Biochemist: A histidine in the middle of the target site hydrogen-bonds to the binder's backbone. The target is a bacterial transcriptional regulator, or one domain of it, and its partner is a 90-residue helical minibinder.

Target: MTARNVTMAHHLDDILPEWALGMLEAPARASVEQHLAECARCREVADRLVSTHAALASLVVPPPAVLARLMDQMEGPGRLARFADRVAAFFDLSRERALALLDAVSDPAAWMPGPVEGSELMPVETGPAREGTMAAILRLHPGVRYPRHTHHGREWNLVLEGGFREDDGHEVWPGEELEKTDGSAHGFTALTEGPACLCASVLEGVTSFEEAFADG

Starting binder: LSELMKNLSPELQEGLIKLEIMAIMVKEGQPDQVIEENVDELAKLSDEQLDDFVKLLKVVLRRNGIDVDSPEGVKFLDKLVSEVKKKKAQ

The two are predicted to dock like this:
Amino acid sequence: MTARNVTMAHHLDDILPEWALGMLEAPARASVEQHLAECARCREVADRLVSTHAALASLVVPPPAVLARLMDQMEGPGRLARFADRVAAFFDLSRERALALLDAVSDPAAWMPGPVEGSELMPVETGPAREGTMAAILRLHPGVRYPRHTHHGREWNLVLEGGFREDDGHEVWPGEELEKTDGSAHGFTALTEGPACLCASVLEGVTSFEEAFADG
Amino acid sequence: LSELMKNLSPELQEGLIKLEIMAIMVKEGQPDQVIEENVDELAKLSDEQLDDFVKLLKVVLRRNGIDVDSPEGVKFLDKLVSEVKKKKAQ
């Protein structure tokens, strides 16, 4: 634990590397850039980080096999690694097993047909704290409708990518969790812009579909 | 990752690609190869730039699910820095 001295000037040393790599979301990025306009010391550190970053690029020509692996990580589980601890807790897994699960998202062979047309699932073998539940990662392609259904037990969801809109208009985005109680009913639709909706799901019981598809 | 690249100039996109390649190779069990393939170029960095490079690499390693504070992560980073410093002393 780093002690903070009351008299020390506040500087952005911990966040500047993420800024230099372009990894900050818009609010945090704007805040950092405002500070850089006002703090010469942080601006000097930021300039140095950017210069070092650029120096790494000057002669990089990746071998085709390594580039192919990078492209898999850009589209595969590396983009989801920020969820590793939450997925581990969600399914009662070690962090290592949670990372392996997230890696599997990019493996076409890991997926089987999901409960509705246009969806896929990846079954998850959980740790003991989730014994007796059904656990999976669900993938809904953009715009896919999951019809209204009733839960006969509790359901927990954690959105990892994409998102969905419930019939009442509520949207659930990456990093958000949604719990459905025993006897609740809902339908939802995967958002149409962006990637497929990836959702970690734990279900205590079974669901039943009560809604017929509406006529077009 | 492709969303992250939208915020970077083309030159910085190439730098990020280099860091991501290192992270993929570490994740796939090839940390010694990362060191061997990059020591000559990294040795061109000043000592201060090398410290900065390590900070940038840690961010990318963490993003790829690598625990940089684990014994294995610490060993990789220590060995990388040690080999680069040996090369710089030649």

Structural biologist: That is the target's His53. All the structures and outcomes here are computed predictions, untested by experiment. Each step makes swaps in the best binder so far, the template, and is judged against it.

Biochemist: Binder Lys18, in helix 2, grazes target Leu56 and Val60. Can you help me understand how K18G affects recognition?

Structural biologist: Predicted recognition improves, and this becomes the template. Gly18 only brushes target Leu59, so the benefit probably comes from removing a long, charged side chain from a hydrophobic surface.

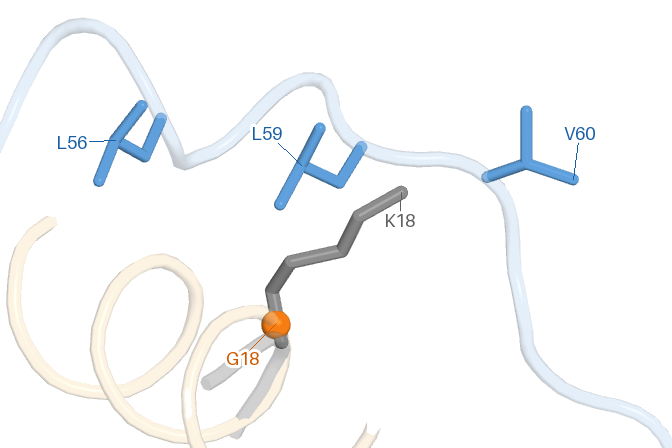
K18G, with the old side chain in gray, the new residue in orange, and target Leu56, Leu59 and Val60 in blue. Only one of the repeated predictions is pictured each time, with dashes for its possible hydrogen bonds; the discussion ignores those that don't recur across predictions.

Biochemist: Leu4 in binder helix 1 rests on target Met23, and Ile24 in helix 2 on target Leu70 and Gln73. Does L4A+I24M weaken the interaction?

Structural biologist: No, the modelled interaction tightens, and both swaps carry forward. Those contacts persist, Met24 adds target Arg69, and binder Asn7 gains hydrogen bonds to target Gly22 and Arg29. Methionine's reach may help, or alanine may let helix 1 settle closer.

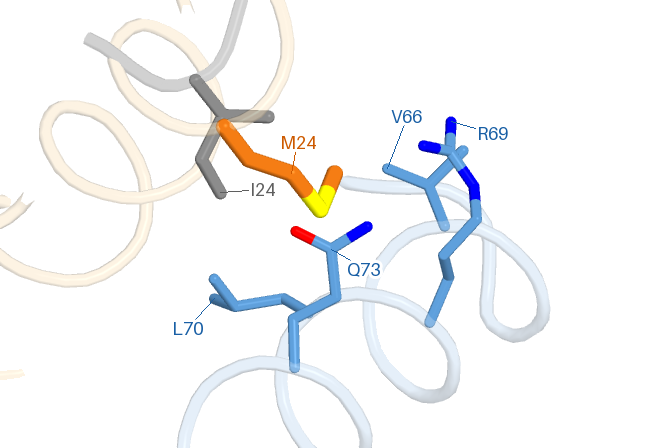
I24M beside target Val66, Arg69, Leu70 and Gln73.

Biochemist: Ile21 in binder helix 2 meets target Pro62, Val66 and Leu70, while Arg62 in helix 4 skims target Arg82. Does I21A+R62Y leave affinity intact?

Structural biologist: Predicted affinity actually increases, making this the template. Ala21 keeps only target Pro62, and Tyr62 has no stable contact, but binder Ser2 now reaches target Glu75 and Gly78, and binder Met5 reaches Arg82. Less bulk or less repulsion near that arginine could explain it; neither swap is isolated.

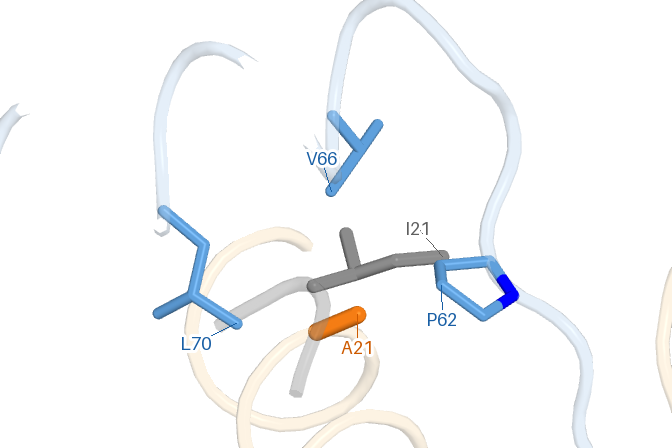
I21A beside target Pro62, Val66 and Leu70.

Biochemist: Glu37 in binder helix 3 brushes target Pro63, and Leu45, in a loop, touches target Leu59. Give me a call on E37Q+L45F: keep, cut or indifferent?

Structural biologist: Indifferent; computed binding is flat, so the template stays. Gln37 remains peripheral, while Phe45 spreads over target Thr52, Ala55, Leu56 and Leu59. Contacts lost elsewhere may offset that packing.

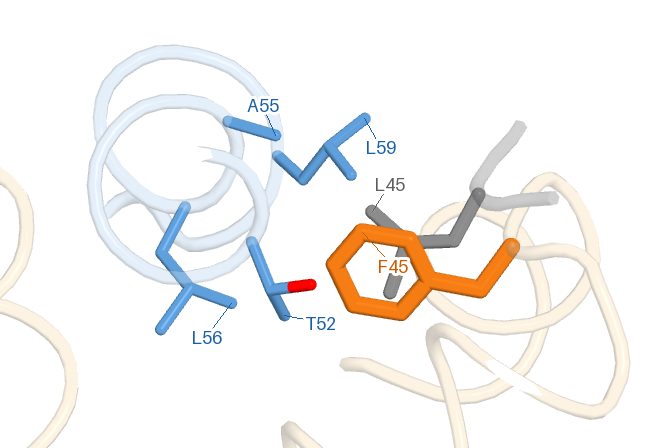
L45F beside target Thr52, Ala55, Leu56 and Leu59.

Biochemist: In binder helix 1, Ala4 touches target Gly22 and Met23, and Asn7 hydrogen-bonds to target Gly22 and Arg29. Is A4E+N7G a gain, a loss or neutral?

Structural biologist: Neutral, by prediction. Glu4 retains Met23 and Gly7 loses touch with the target, suggesting those hydrogen bonds add little.

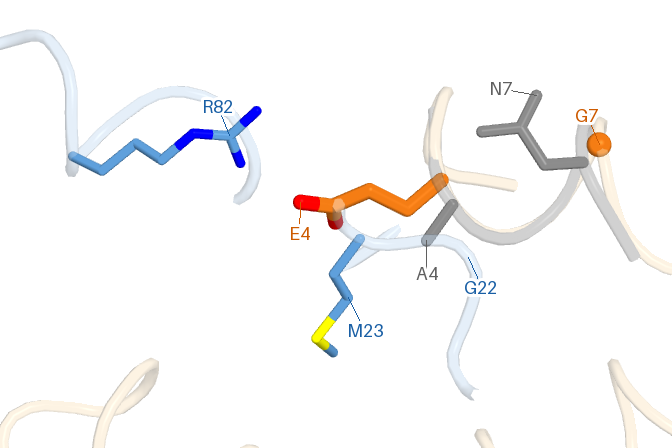
A4E+N7G near target Gly22, Met23 and Arg82, with the old binder laid onto the new pose.

Biochemist: Binder Met24 lies against target Arg69, Leu70 and Gln73. The binder's Leu56, in helix 4, sits among target Pro17, Leu21, Leu49 and His53. What does M24R+L56W do to recognition?

Structural biologist: Predicted recognition suffers severely, and the pair is dropped. No reliable bound arrangement emerges, so new contacts are unknown. Tryptophan may overfill the leucine's pocket, and arginine may repel target Arg69.

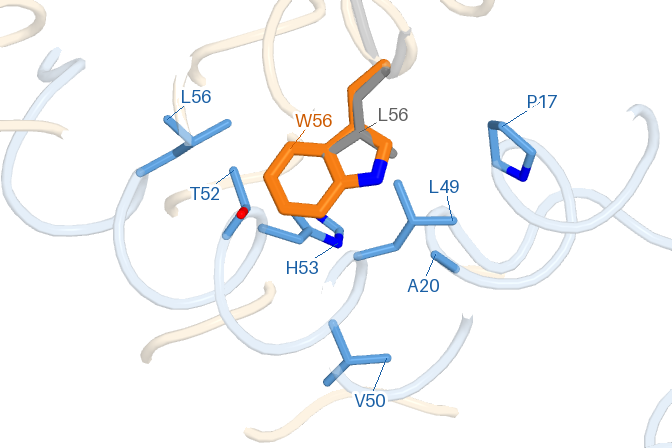
L56W laid onto the earlier pose, with target Pro17, Ala20, Leu49, Val50, Thr52, His53 and Leu56.

Biochemist: Asp52 in binder helix 4 salt-bridges target Arg48 and touches its Leu49 and Thr52. Changing it along with that same Met24, does M24L+D52A weaken the interaction?

Structural biologist: No, the modelled interaction is essentially unaffected. Leu24 keeps target Arg69 and Leu70, and Ala52 keeps target Leu49 and Thr52. That packing apparently suffices without the salt bridge.

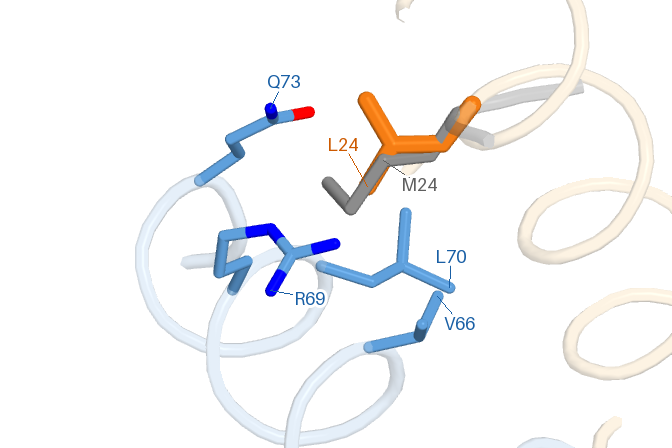
M24L beside target Val66, Arg69, Leu70 and Gln73.

Biochemist: Binder Leu8, in a loop, contacts target Leu21, Gly22 and His53, next to the pocket holding binder Leu56. Does L8I+L56P leave affinity intact?

Structural biologist: No, predicted affinity drops. Each new residue retains only target Leu21. Thinner packing is a likely cause, and proline may also distort helix 4, though the blame can't be divided.

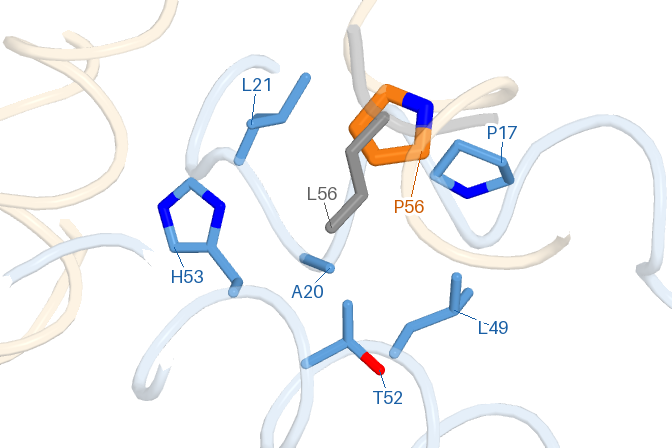
L56P among target Pro17, Ala20, Leu21, Leu49, Thr52 and His53.

Biochemist: Back to binder Asn7, with its bonds to target Gly22 and Arg29. N7G alone: keep, cut or indifferent?

Structural biologist: Indifferent; expected binding is flat. Gly7 again makes no lasting contact. Perhaps water satisfies those polar groups about as well as asparagine does.

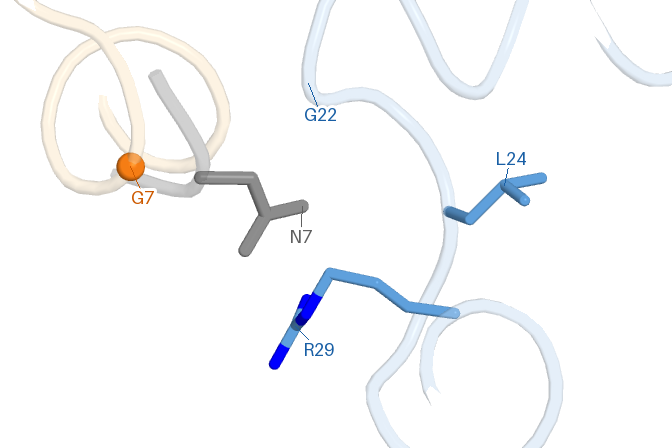
N7G beside target Gly22, Leu24 and Arg29.

Biochemist: Leu12 in binder helix 2 touches target Val50, His53 and Ala54, its backbone bonding to the histidine. Glu41 in helix 3 touches target Leu59. How would you label L12R+E41D?

Structural biologist: Neutral in the prediction. Those contacts survive, and Arg12 adds a hydrogen bond to target Ala20's backbone. Arginine's hydrocarbon stem probably stands in for leucine.

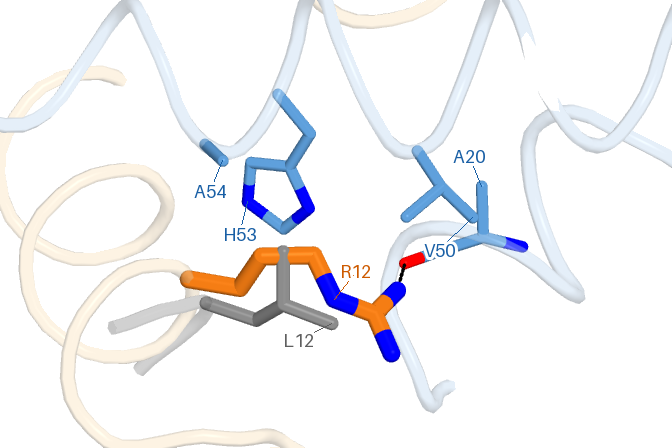
L12R beside target Ala20, Val50, His53 and Ala54.

Biochemist: In binder helix 2, Gln13 meets target Ala81 and Arg82, bonding to the latter's backbone, while Gly18 skims target Val60 and Pro62. How does Q13K+G18M affect recognition?

Structural biologist: Modelled recognition suffers. Met18 lies against target Val60, Val61 and Pro62, but Lys13 disengages, and binder Ser2 and Met5 lose contacts. Lysine may be repelled by target Arg82, or bulk at 18 may shift the binder.

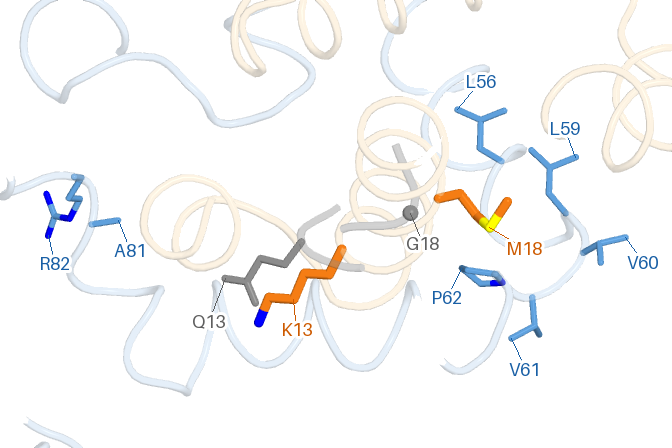
Q13K+G18M with target Leu56, Leu59, Val60, Val61, Pro62, Ala81 and Arg82.

Biochemist: Binder Glu37 grazes target Pro63, and binder Asp52 pairs with target Arg48. Does E37Q+D52A weaken the interaction?

Structural biologist: No, it is predicted to be essentially unchanged. Gln37 still grazes the proline, and Ala52 gives up the salt bridge while holding target Leu49 and Thr52. Neither charge seems necessary.

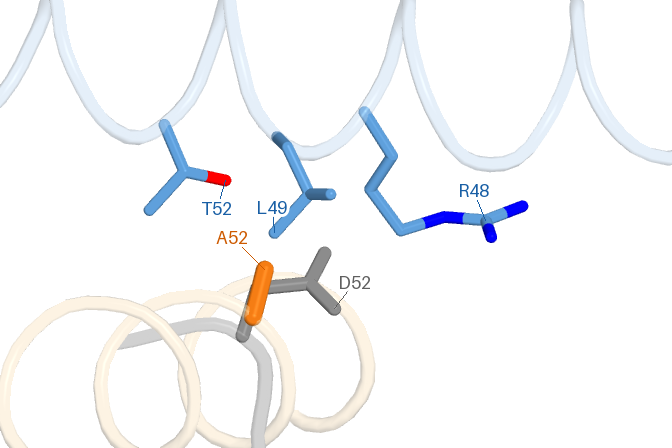
D52A beside target Arg48, Leu49 and Thr52.

Biochemist: Binder Met24 covers target Arg69, Leu70 and Gln73. Does M24E leave affinity intact?

Structural biologist: Yes, computed affinity is intact. Glu24 touches target Val66 and hydrogen-bonds to target Gln73, which may compensate for the lost packing.

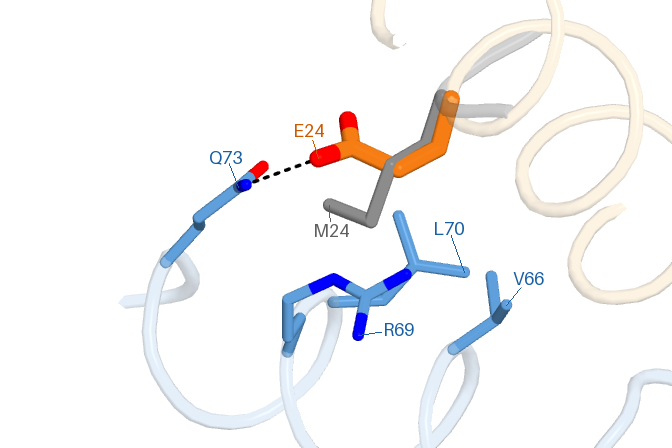
M24E beside target Val66, Arg69, Leu70 and Gln73.

Biochemist: What's your call on D52A alone, replacing target Arg48's salt-bridge partner?

Structural biologist: Indifferent; predicted binding is level. Ala52 stays on target Leu49 and Thr52. Binder Lys55 also no longer sits near Arg48, so reduced repulsion may balance the lost attraction.

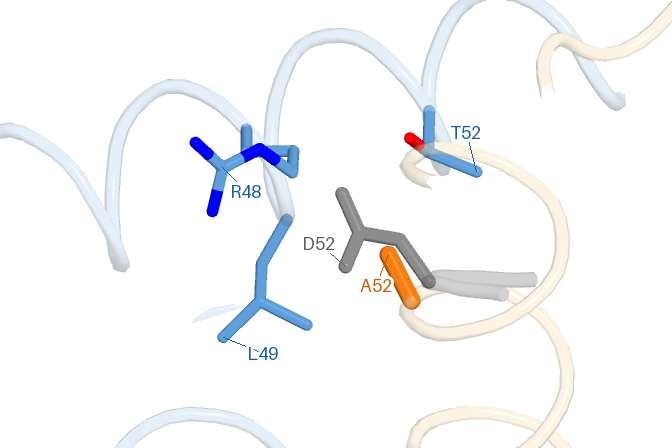
D52A with target Arg48, Leu49 and Thr52.

Biochemist: Met5 in binder helix 1 leans on target Arg82, and Met22 in helix 2 on target Val60. M5F+M22V: gain, loss or neutral?

Structural biologist: Neutral, as modelled. Phe5 finds no consistent partner and Val22 hardly reaches Val60, so neither methionine contact appears essential.

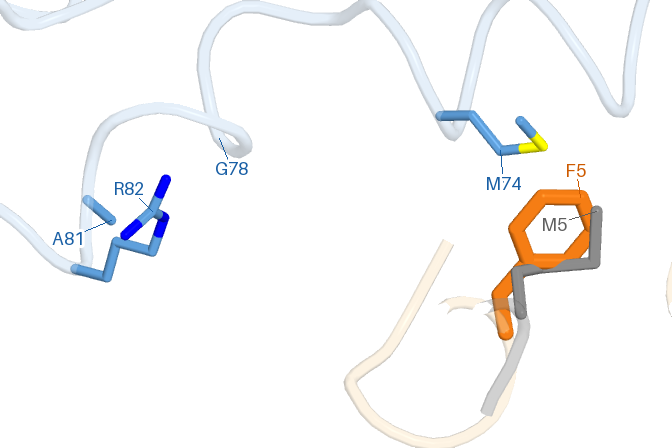
M5F near target Met74, Gly78, Ala81 and Arg82.

Biochemist: Binder Leu8 touches target Leu21, Gly22 and His53. Arg63 in binder helix 4 salt-bridges target Glu18 and touches its Met23. What happens to recognition with L8Y+R63L?

Structural biologist: It is predicted to suffer. Tyr8 keeps Leu21 and bonds to Gly22's backbone but leaves His53, while Leu63 keeps Met23 without the salt bridge. Either loss could matter, as could contacts lost from binder helix 1.

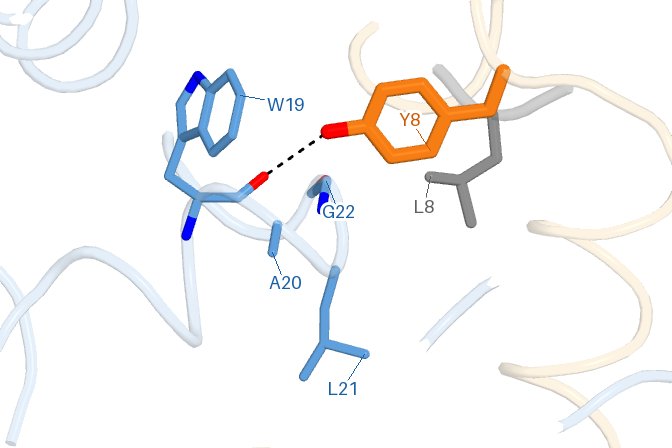
L8Y near target Trp19, Ala20, Leu21 and Gly22, with the old binder laid onto the new pose.

Biochemist: Lys6 in binder helix 1 contacts target Pro77 and Gly78, and Pro10 in helix 2 contacts target Arg95. Does K6S+P10E weaken the interaction?

Structural biologist: No, the computed interaction is about the same. Ser6 disengages, and Glu10 lies against target Arg82 and Asp85, where attraction and repulsion may cancel.

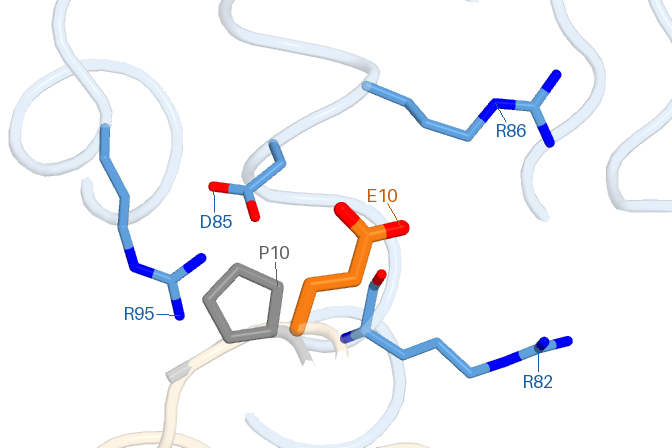
P10E near target Arg82, Asp85, Arg86 and Arg95.

Biochemist: Asn38 in binder helix 3 brushes target Leu59 and Val60, and binder Met24 still covers target Arg69, Leu70 and Gln73. Does M24Y+N38S preserve affinity?

Structural biologist: Yes, predicted affinity holds. Ser38 makes no stable contact. Tyr24 meets target Val66 and hydrogen-bonds to target Arg69, possibly making up for binder Glu28's lost salt bridge to that arginine.

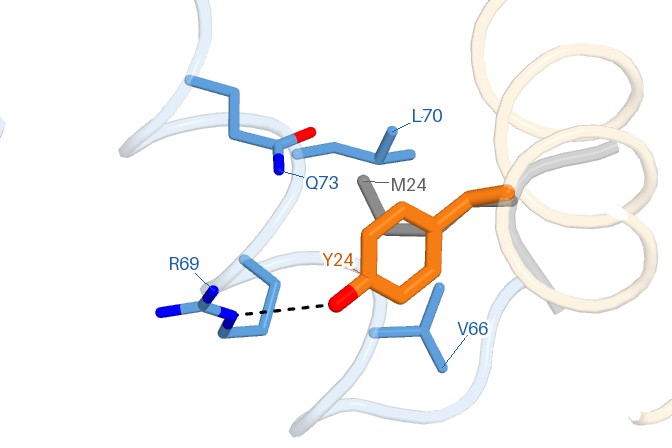
M24Y beside target Val66, Arg69, Leu70 and Gln73.

Biochemist: Which design is best overall?

Structural biologist: The template carrying L4A+K18G+I21A+I24M+R62Y, which is predicted to bind far better than the start, with a confidently modelled interface.

Its sequence: LSEAMKNLSPELQEGLIGLEAMAMMVKEGQPDQVIEENVDELAKLSDEQLDDFVKLLKVVLYRNGIDVDSPEGVKFLDKLVSEVKKKKAQ

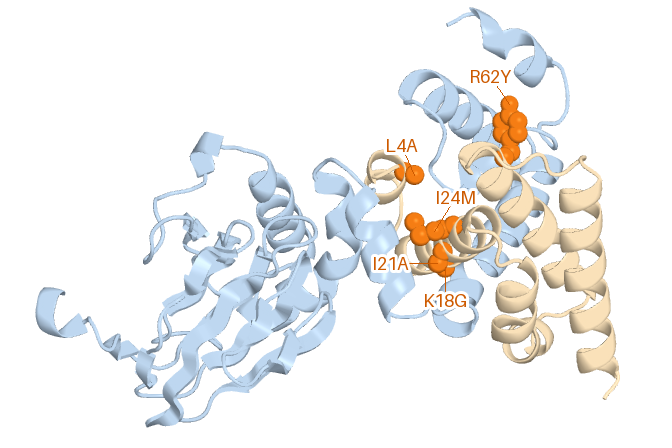
The final complex, with the target pale blue, the binder pale orange and side chains that differ from the start as orange spheres.

Biochemist: So what does this target want from a binder?

Structural biologist: The predictions favor leucines at binder positions 8 and 56, around target Leu21 and His53, with helix 2's backbone bonded to that histidine. They favor glycine at 18, facing the hydrophobic stretch around target Val60, and accommodate alanine at 21 and 4. They also favor keeping binder Gln13 against target Arg82, and binder Arg63 paired with target Glu18. Apart from glycine's advantage over lysine, these preferences rest on paired swaps.

Binder position 24 accepts methionine, leucine, glutamate or tyrosine, while the polar bonds from 7 and 52 look dispensable. The changes to avoid, each seen only in combination, are tryptophan or proline at 56, isoleucine or tyrosine at 8, leucine at 63, methionine at 18, and positive charge at 13 or 24, beside the target's arginines.